Interviewer: The target is hydrogenase expression/formation protein from Rhodobacterales.

Target sequence: MTHPLIDRLSSEMGWQDLNDRDALDAFIQQPGAHALFVPGDPKRNLETADVAVILPELKMAFQGQFDCAVVGDDIETELRQETKVLKTPSLIFYRDGQMIGNIPKVRDWDEYMVRIAQILAQPVAAE

Starting minibinder: QSYLAGVLRLPRKEIRQLFKIWAKENGIDDPNIFGDDPNEAKPEYNDAYEEFLFAVIEAREAARQ

Backbone model:
């Protein structure tokens, strides 16, 4: 079952729905920083809906310093196992194909602003 | 519902309290709407929470004028 607050991310904002490995790899390997929204089960957790509405606000606040895509149900389990980010909803950040950070569960706005800035400042190769 | 325009950047606790107020205005008067788990509403209120968030989005968009 689709979730309307997640569906608007693609239908109104043009975000990709990453439904297989090839789509995921292509997205994270683009130049720049990328945020993956891993929704989990929106029918069992209000946090998924919260992240779905707050993430577009975060993207605007960071003025294009990252783009976003939604991780589809068919690849979500593989991604969680690969990254070890097991809790949902979560945001997983990549730069040039390399994971640079993650934020599991919903956070207050001020915490998102601090943590995302810290993630975006991290050098990939130096770590 | 002009009070909704600033909701998305509030702490989660305040968003939850505003949902409770909004829900009462919309015919759902349950003082324990979230039960004991702040991350899970009672199942009968999931659709109402989504409606609340859409109302917040609409107010946010209207305030951008």
């Amino acid at each position: 079952m689709t979730h309307p607050l997640i569906d608007r991310l693609s239908s109104e904002m043009g975000w990709q729905d990453l439904n297989d490995r090839d789509a995921l790899d292509a997205f994270i390997q683009q130049p720049g920083a990328h945020a993956l929204f891993v929704p989990g089960d929106p029918k069992r957790n209000l946090e998924t809906a919260d992240v779905a509405v707050i993430l577009p606000e975060l993207k605007m606040a960071f003025q294009g310093q990252f783009d976003c895509a939604v991780v589809g149900d068919d690849i979500e389990t593989e991604l969680r196992q690969e990254t070890k980010v097991l809790k949902t909803p979560s945001l997983i950040f990549y730069r040039d194909g390399q994971m640079i950070g993650n934020i599991p569960k919903v956070r207050d706005w001020d915490e998102y602003m601090v943590r995302i800035a810290q993630i975006l400042a991290q050098p990939v190769a130096a770590e | 519902q002009s009070y909704l325009a600033g909701v998305l950047r509030l702490p989660r606790k305040e968003i939850r309290q505003l949902f409770k107020i909004w829900a009462k205005e919309n015919g759902i008067d349950d003082p324990n709407i979230f039960g004991d788990d702040p991350n899970e509403a009672k199942p009968e209120y999931n659709d109402a929470y989504e409606e609340f968030l859409f109302a917040v989005i609409e107010a946010r968009e209207a305030a951008r004028q």

Designer: All structures and outcomes here are computed predictions, with no binding measurements behind them.

Interviewer: The first design changes binder Phe54 to Leu. Would you keep it or drop it?

Designer: Either way; predicted binding doesn't shift. In helix 3, phenylalanine rests against target Pro4 and Leu5. The smaller leucine retains only Leu5, suggesting that the Pro4 contact is dispensable. The starting binder remains the parent sequence, on which mutations are made and judged.

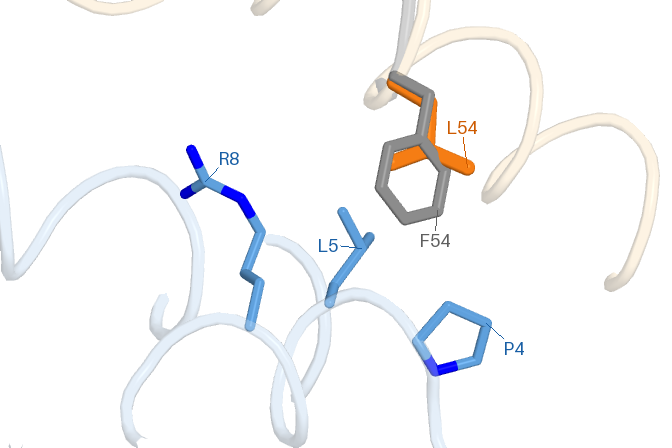
Binder Phe54 to Leu, with the old side chain gray, the new one orange, and target Pro4, Leu5 and Arg8 blue. Throughout, dashed lines are the polar contacts of just the one model drawn; a bond that most other predictions lack is treated as absent in the text.

Interviewer: Is the design with binder Asn39 to Thr going to bind worse?

Designer: No, about equally in the prediction. This loop asparagine only grazes target Leu46 and Glu47, and threonine makes no lasting contact, so little is lost.

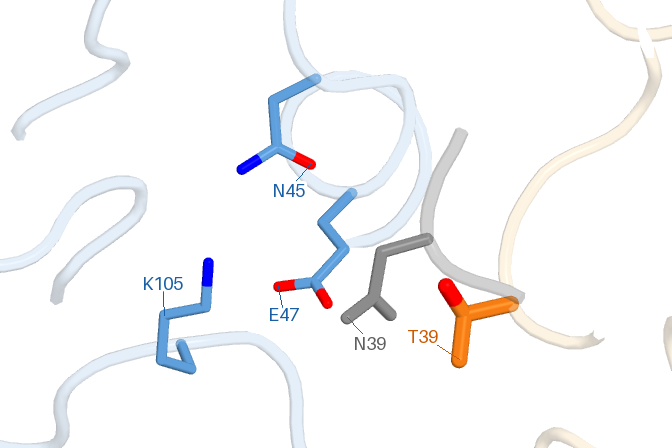
Binder Asn39 to Thr, with target Asn45, Glu47 and Lys105.

Interviewer: How would you classify the effect of binder Arg9 to Ser?

Designer: Predicted binding is unchanged. This loop position still touches target Trp109 but loses its salt bridge to target Glu57. Binder Arg64 now pairs with that glutamate, which may compensate.

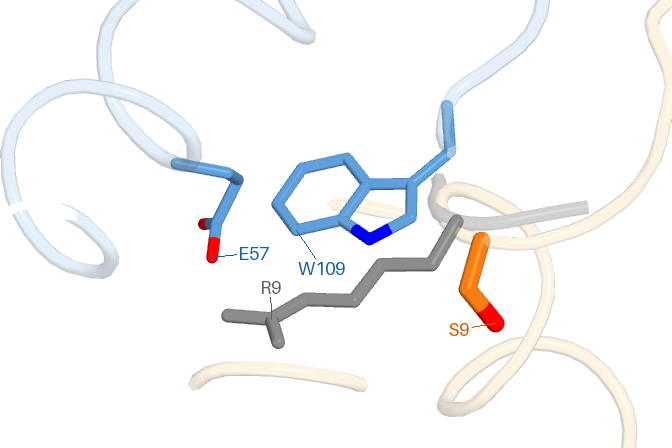
Binder Arg9 to Ser, with target Glu57 and Trp109.

Interviewer: Is binder Arg12 to Glu expected to enhance or reduce affinity?

Designer: It is expected to do neither. This helix 2 position loses contact with target Arg107 and puts negative charge near target Glu47, Asp50 and Asp108. It keeps target Val106 and a backbone hydrogen bond to Asp108, which may explain the tolerance.

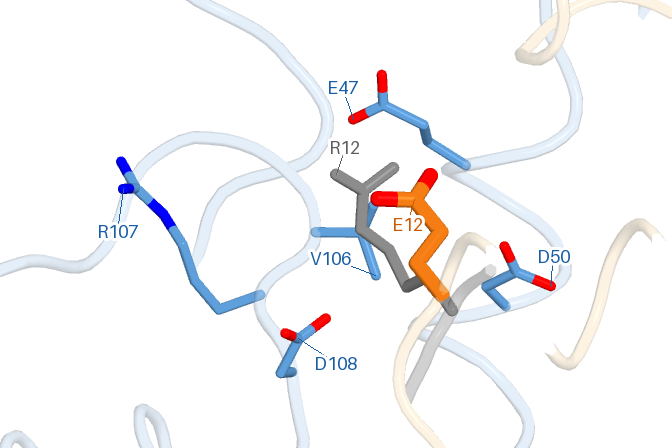
Binder Arg12 to Glu, with target Glu47, Asp50, Val106, Arg107 and Asp108.

Interviewer: What consequence does binder Glu50 to Trp have?

Designer: None for modelled binding. Both residues lie against target His3 and Leu5 from helix 3, although tryptophan gives up the hydrogen bond to His3.

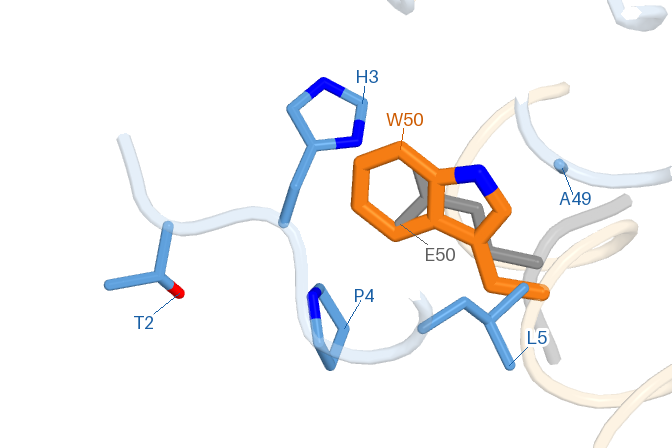
Binder Glu50 to Trp, with target His3, Pro4 and Leu5.

Interviewer: Would you keep or drop binder Leu8 to Ser?

Designer: Either way; computed binding holds steady. The loop leucine sits against target Val53 and Glu57, which the small, polar serine hardly reaches. A salt bridge appears between binder Arg64 and target Glu57, possibly offsetting that loss.

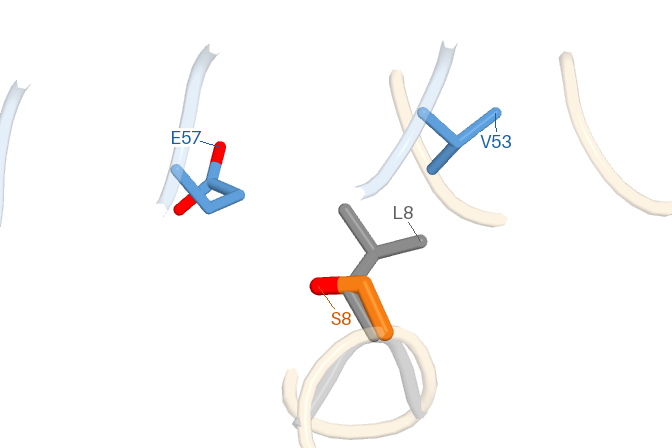
Binder Leu8 to Ser, with target Val53 and Glu57.

Interviewer: Does binder Arg60 to Tyr make binding worse?

Designer: No, it is predicted to be about equal. In helix 3, tyrosine replaces the salt bridge to target Glu57 with a hydrogen bond and stays against that residue. A neutral partner apparently suffices.

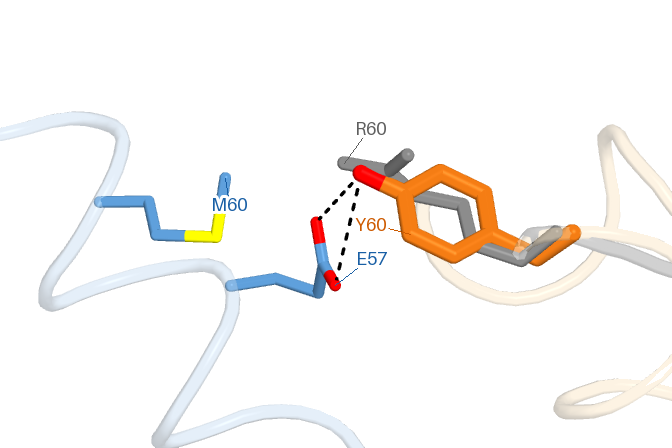
Binder Arg60 to Tyr, with target Glu57 and Met60.

Interviewer: With binder Asn39 to Leu, is binding increased, decreased or unchanged?

Designer: Unchanged, by prediction. Like threonine, leucine loses the faint contacts with target Leu46 and Glu47 and finds no stable replacement. The parent sequence is still the starting one.

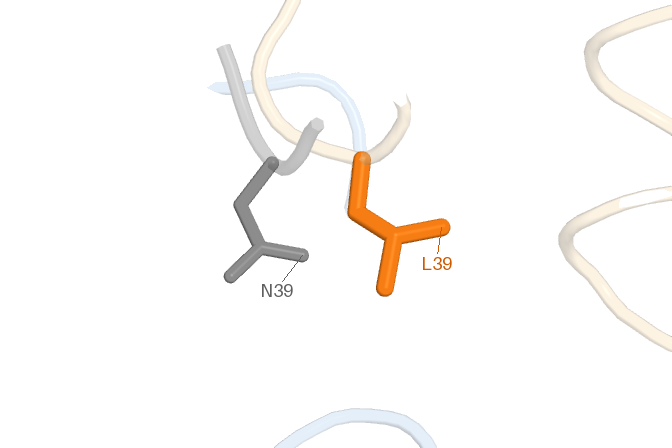
Binder Asn39 to Leu, with the old binder overlaid on the new pose and no target residue near enough to draw.

Interviewer: Should binder Glu50 to Val enhance or reduce affinity?

Designer: It is expected to enhance it, and Val50 enters the parent sequence. Valine loses target His3, hydrogen bond included, and keeps target Leu5. A compact side chain may fit beside that leucine better than glutamate or bulky tryptophan, though the contacts alone don't explain the gain.

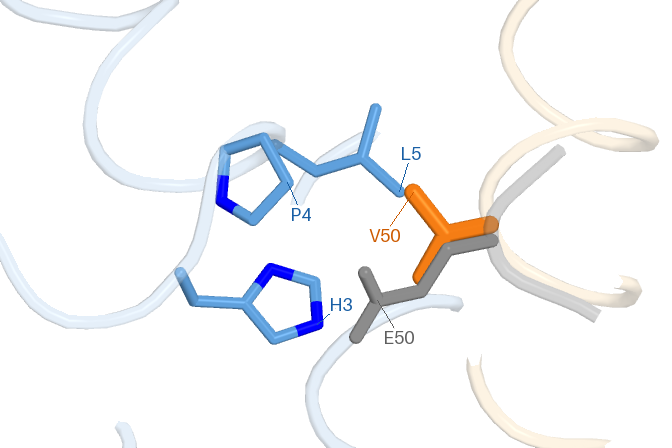
Binder Glu50 to Val, with target His3, Pro4 and Leu5.

Interviewer: What does binder Glu40 to Tyr do to binding?

Designer: Predicted binding stays level. This loop position trades target Asn45 for target Leu46, while binder Arg16 and Ala41 lose their contact with that leucine. The ring seems merely to redistribute the packing.

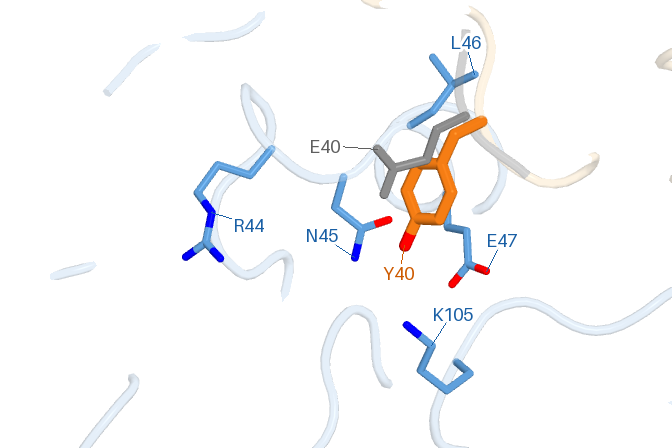
Binder Glu40 to Tyr, with target Arg44, Asn45 and Leu46.

Interviewer: Would you keep or drop binder Leu8 to Pro?

Designer: Keep it; predicted binding improves, so Pro8 joins Val50 in the parent sequence. Proline preserves the contacts with target Val53 and Glu57 that serine largely loses, and its ring may stiffen the loop. Binder Glu61 also gains a salt bridge to target Arg8, while approaching the similarly charged target Glu12.

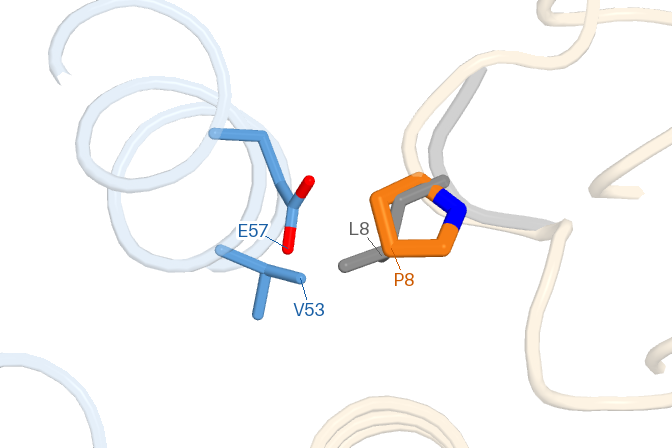
Binder Leu8 to Pro, with target Val53 and Glu57.

Interviewer: Is the design with binder Pro11 to Arg going to bind worse?

Designer: No, about equally, as modelled. The loop proline just brushes target Asp108, whereas arginine forms salt bridges with target Asp108 and Asp110. Binder Ala41 meanwhile loses target Leu46. Pairing charges costs them some hydration, which may also limit the benefit.

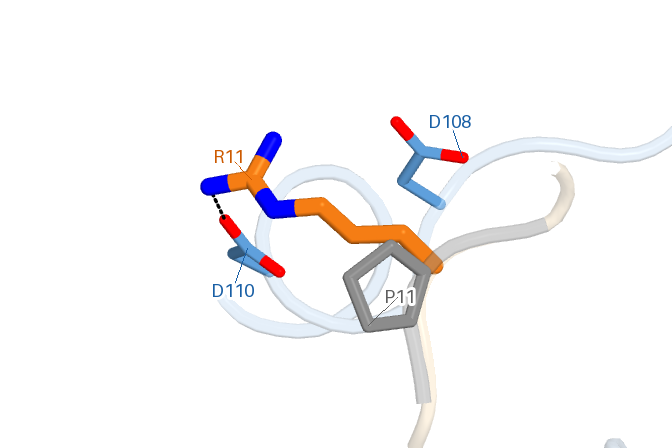
Binder Pro11 to Arg, with target Asp108 and Asp110.

Interviewer: How would you classify binder Asn46 to Leu?

Designer: Computed binding is unchanged. Before and after, this helix 3 position only skims target Lys43 and Leu46, so the hydrophobic side chain seems to have little to grip.

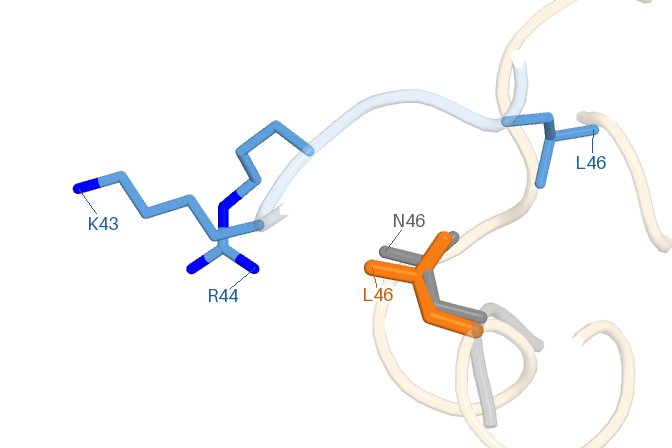
Binder Asn46 to Leu, with target Lys43, Arg44 and Leu46.

Interviewer: Is binder Glu61 to Trp affinity-enhancing or affinity-reducing?

Designer: It is expected to be neither. Tryptophan, in helix 3, finds no consistent contact. The attraction to target Arg8 and the repulsion from target Glu12 both disappear, perhaps cancelling out.

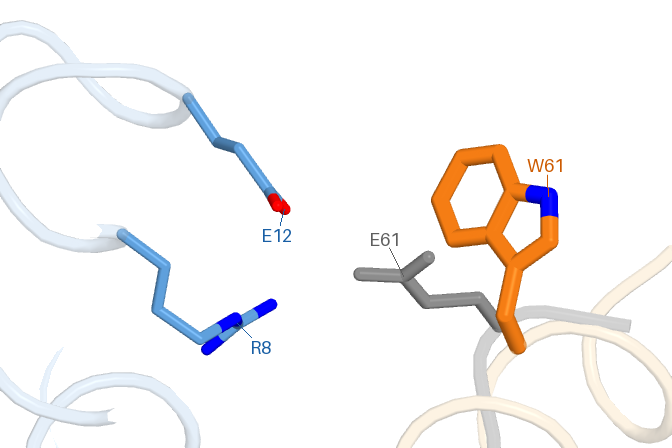
Binder Glu61 to Trp, with target Arg8 and Glu12.

Interviewer: What follows from binder Ala41 to Tyr?

Designer: No change in predicted binding. The loop alanine already meets target Leu46, and the much larger tyrosine picks up no further partner.

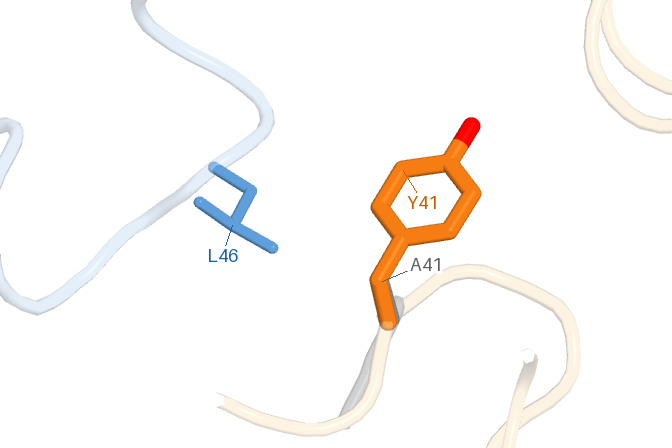
Binder Ala41 to Tyr, with target Leu46.

Interviewer: Would you keep or drop binder Pro11 to Ile?

Designer: Drop it; predicted binding suffers, and Pro11 stays. Isoleucine presses against target Asp108, which proline scarcely reaches. It may shield that charge from water without offering a polar partner, whereas the tolerated arginine supplies one.

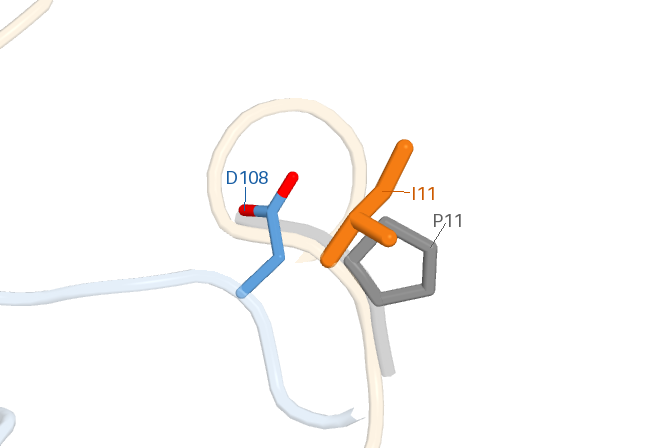
Binder Pro11 to Ile, with target Asp108.

Interviewer: Does binder Arg12 to Met make binding worse?

Designer: No, better in the prediction, and Met12 joins the parent sequence. It retains target Val106 and the backbone hydrogen bond to target Asp108, and adds contact with target Asp50. Binder Asn46 also regains a hydrogen bond to the backbone of target Lys43. A flexible, uncharged chain may settle beside that valine better than arginine or glutamate.

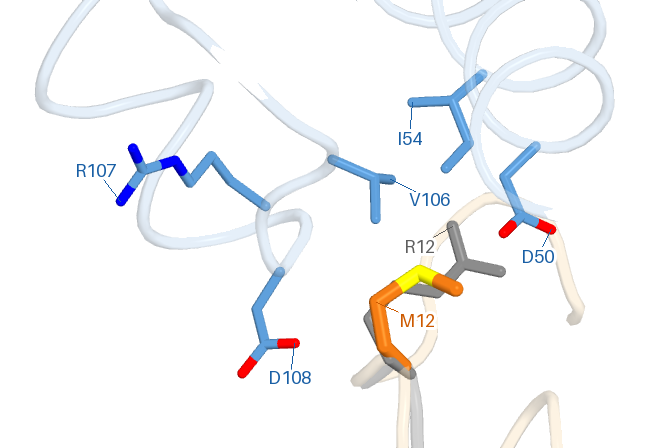
Binder Arg12 to Met, with target Asp50, Val106 and Asp108.

Interviewer: With binder Val50 to Asp, is binding increased, decreased or unchanged?

Designer: Predicted to be unchanged, so Val50 stays. Aspartate keeps target Leu5 and restores the hydrogen bond to target His3. Since a short acid matches valine here, the earlier gain may reflect size more than removal of charge, although the parent sequence now differs.

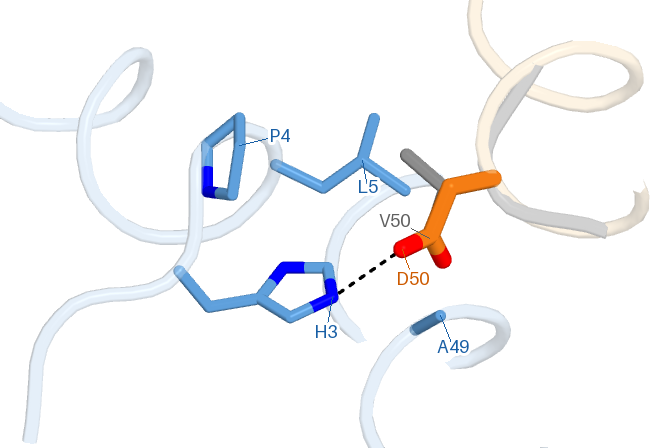
Binder Val50 to Asp, with target His3, Pro4, Leu5 and Ala49.

Interviewer: Which design comes out best overall?

Designer: The one combining binder Glu50 to Val, Leu8 to Pro and Arg12 to Met. It is predicted to bind far better than the start, and its interface is modelled with confidence.

Its sequence is: QSYLAGVPRLPMKEIRQLFKIWAKENGIDDPNIFGDDPNEAKPEYNDAYVEFLFAVIEAREAARQ

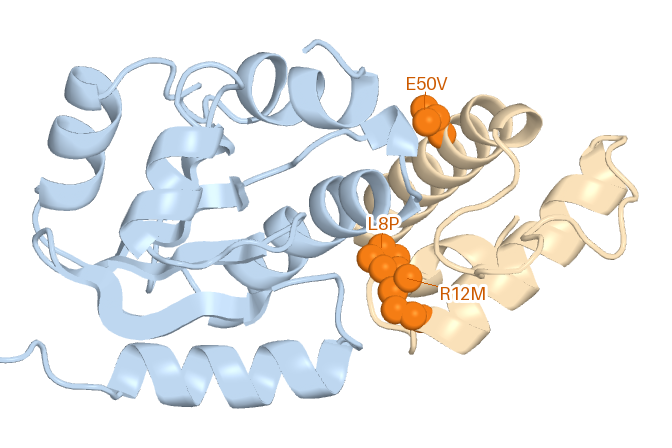
The whole final complex, with the target pale blue, the binder pale orange, and the mutated binder side chains Pro8, Met12 and Val50 as orange spheres.

Interviewer: So what does this target want from a binder?

Designer: The predictions favor hydrophobic packing bordered by polar partners. Binder Val50, Leu53, Phe54 and Ile57 cover the patch around target Leu5 and Val53, while binder Phe34, Ala41 and Tyr49 gather around target Leu46. Binder Arg16 and Tyr49 give target Asp50 a salt bridge and a hydrogen bond, and binder Arg9 and Arg60 pair with target Glu57, though either of those last arginines can be replaced singly. Several of these positions are never mutated, so their importance is inferred from contacts alone.

On the binder, the predictions favor proline at position 8, flexible and uncharged methionine at 12, and a short side chain at 50. They disfavor hydrophobic isoleucine at 11, against target Asp108. Larger aromatics at binder positions 40, 41, 50 and 61 bring no predicted gain, and neither do extra salt bridges from position 11.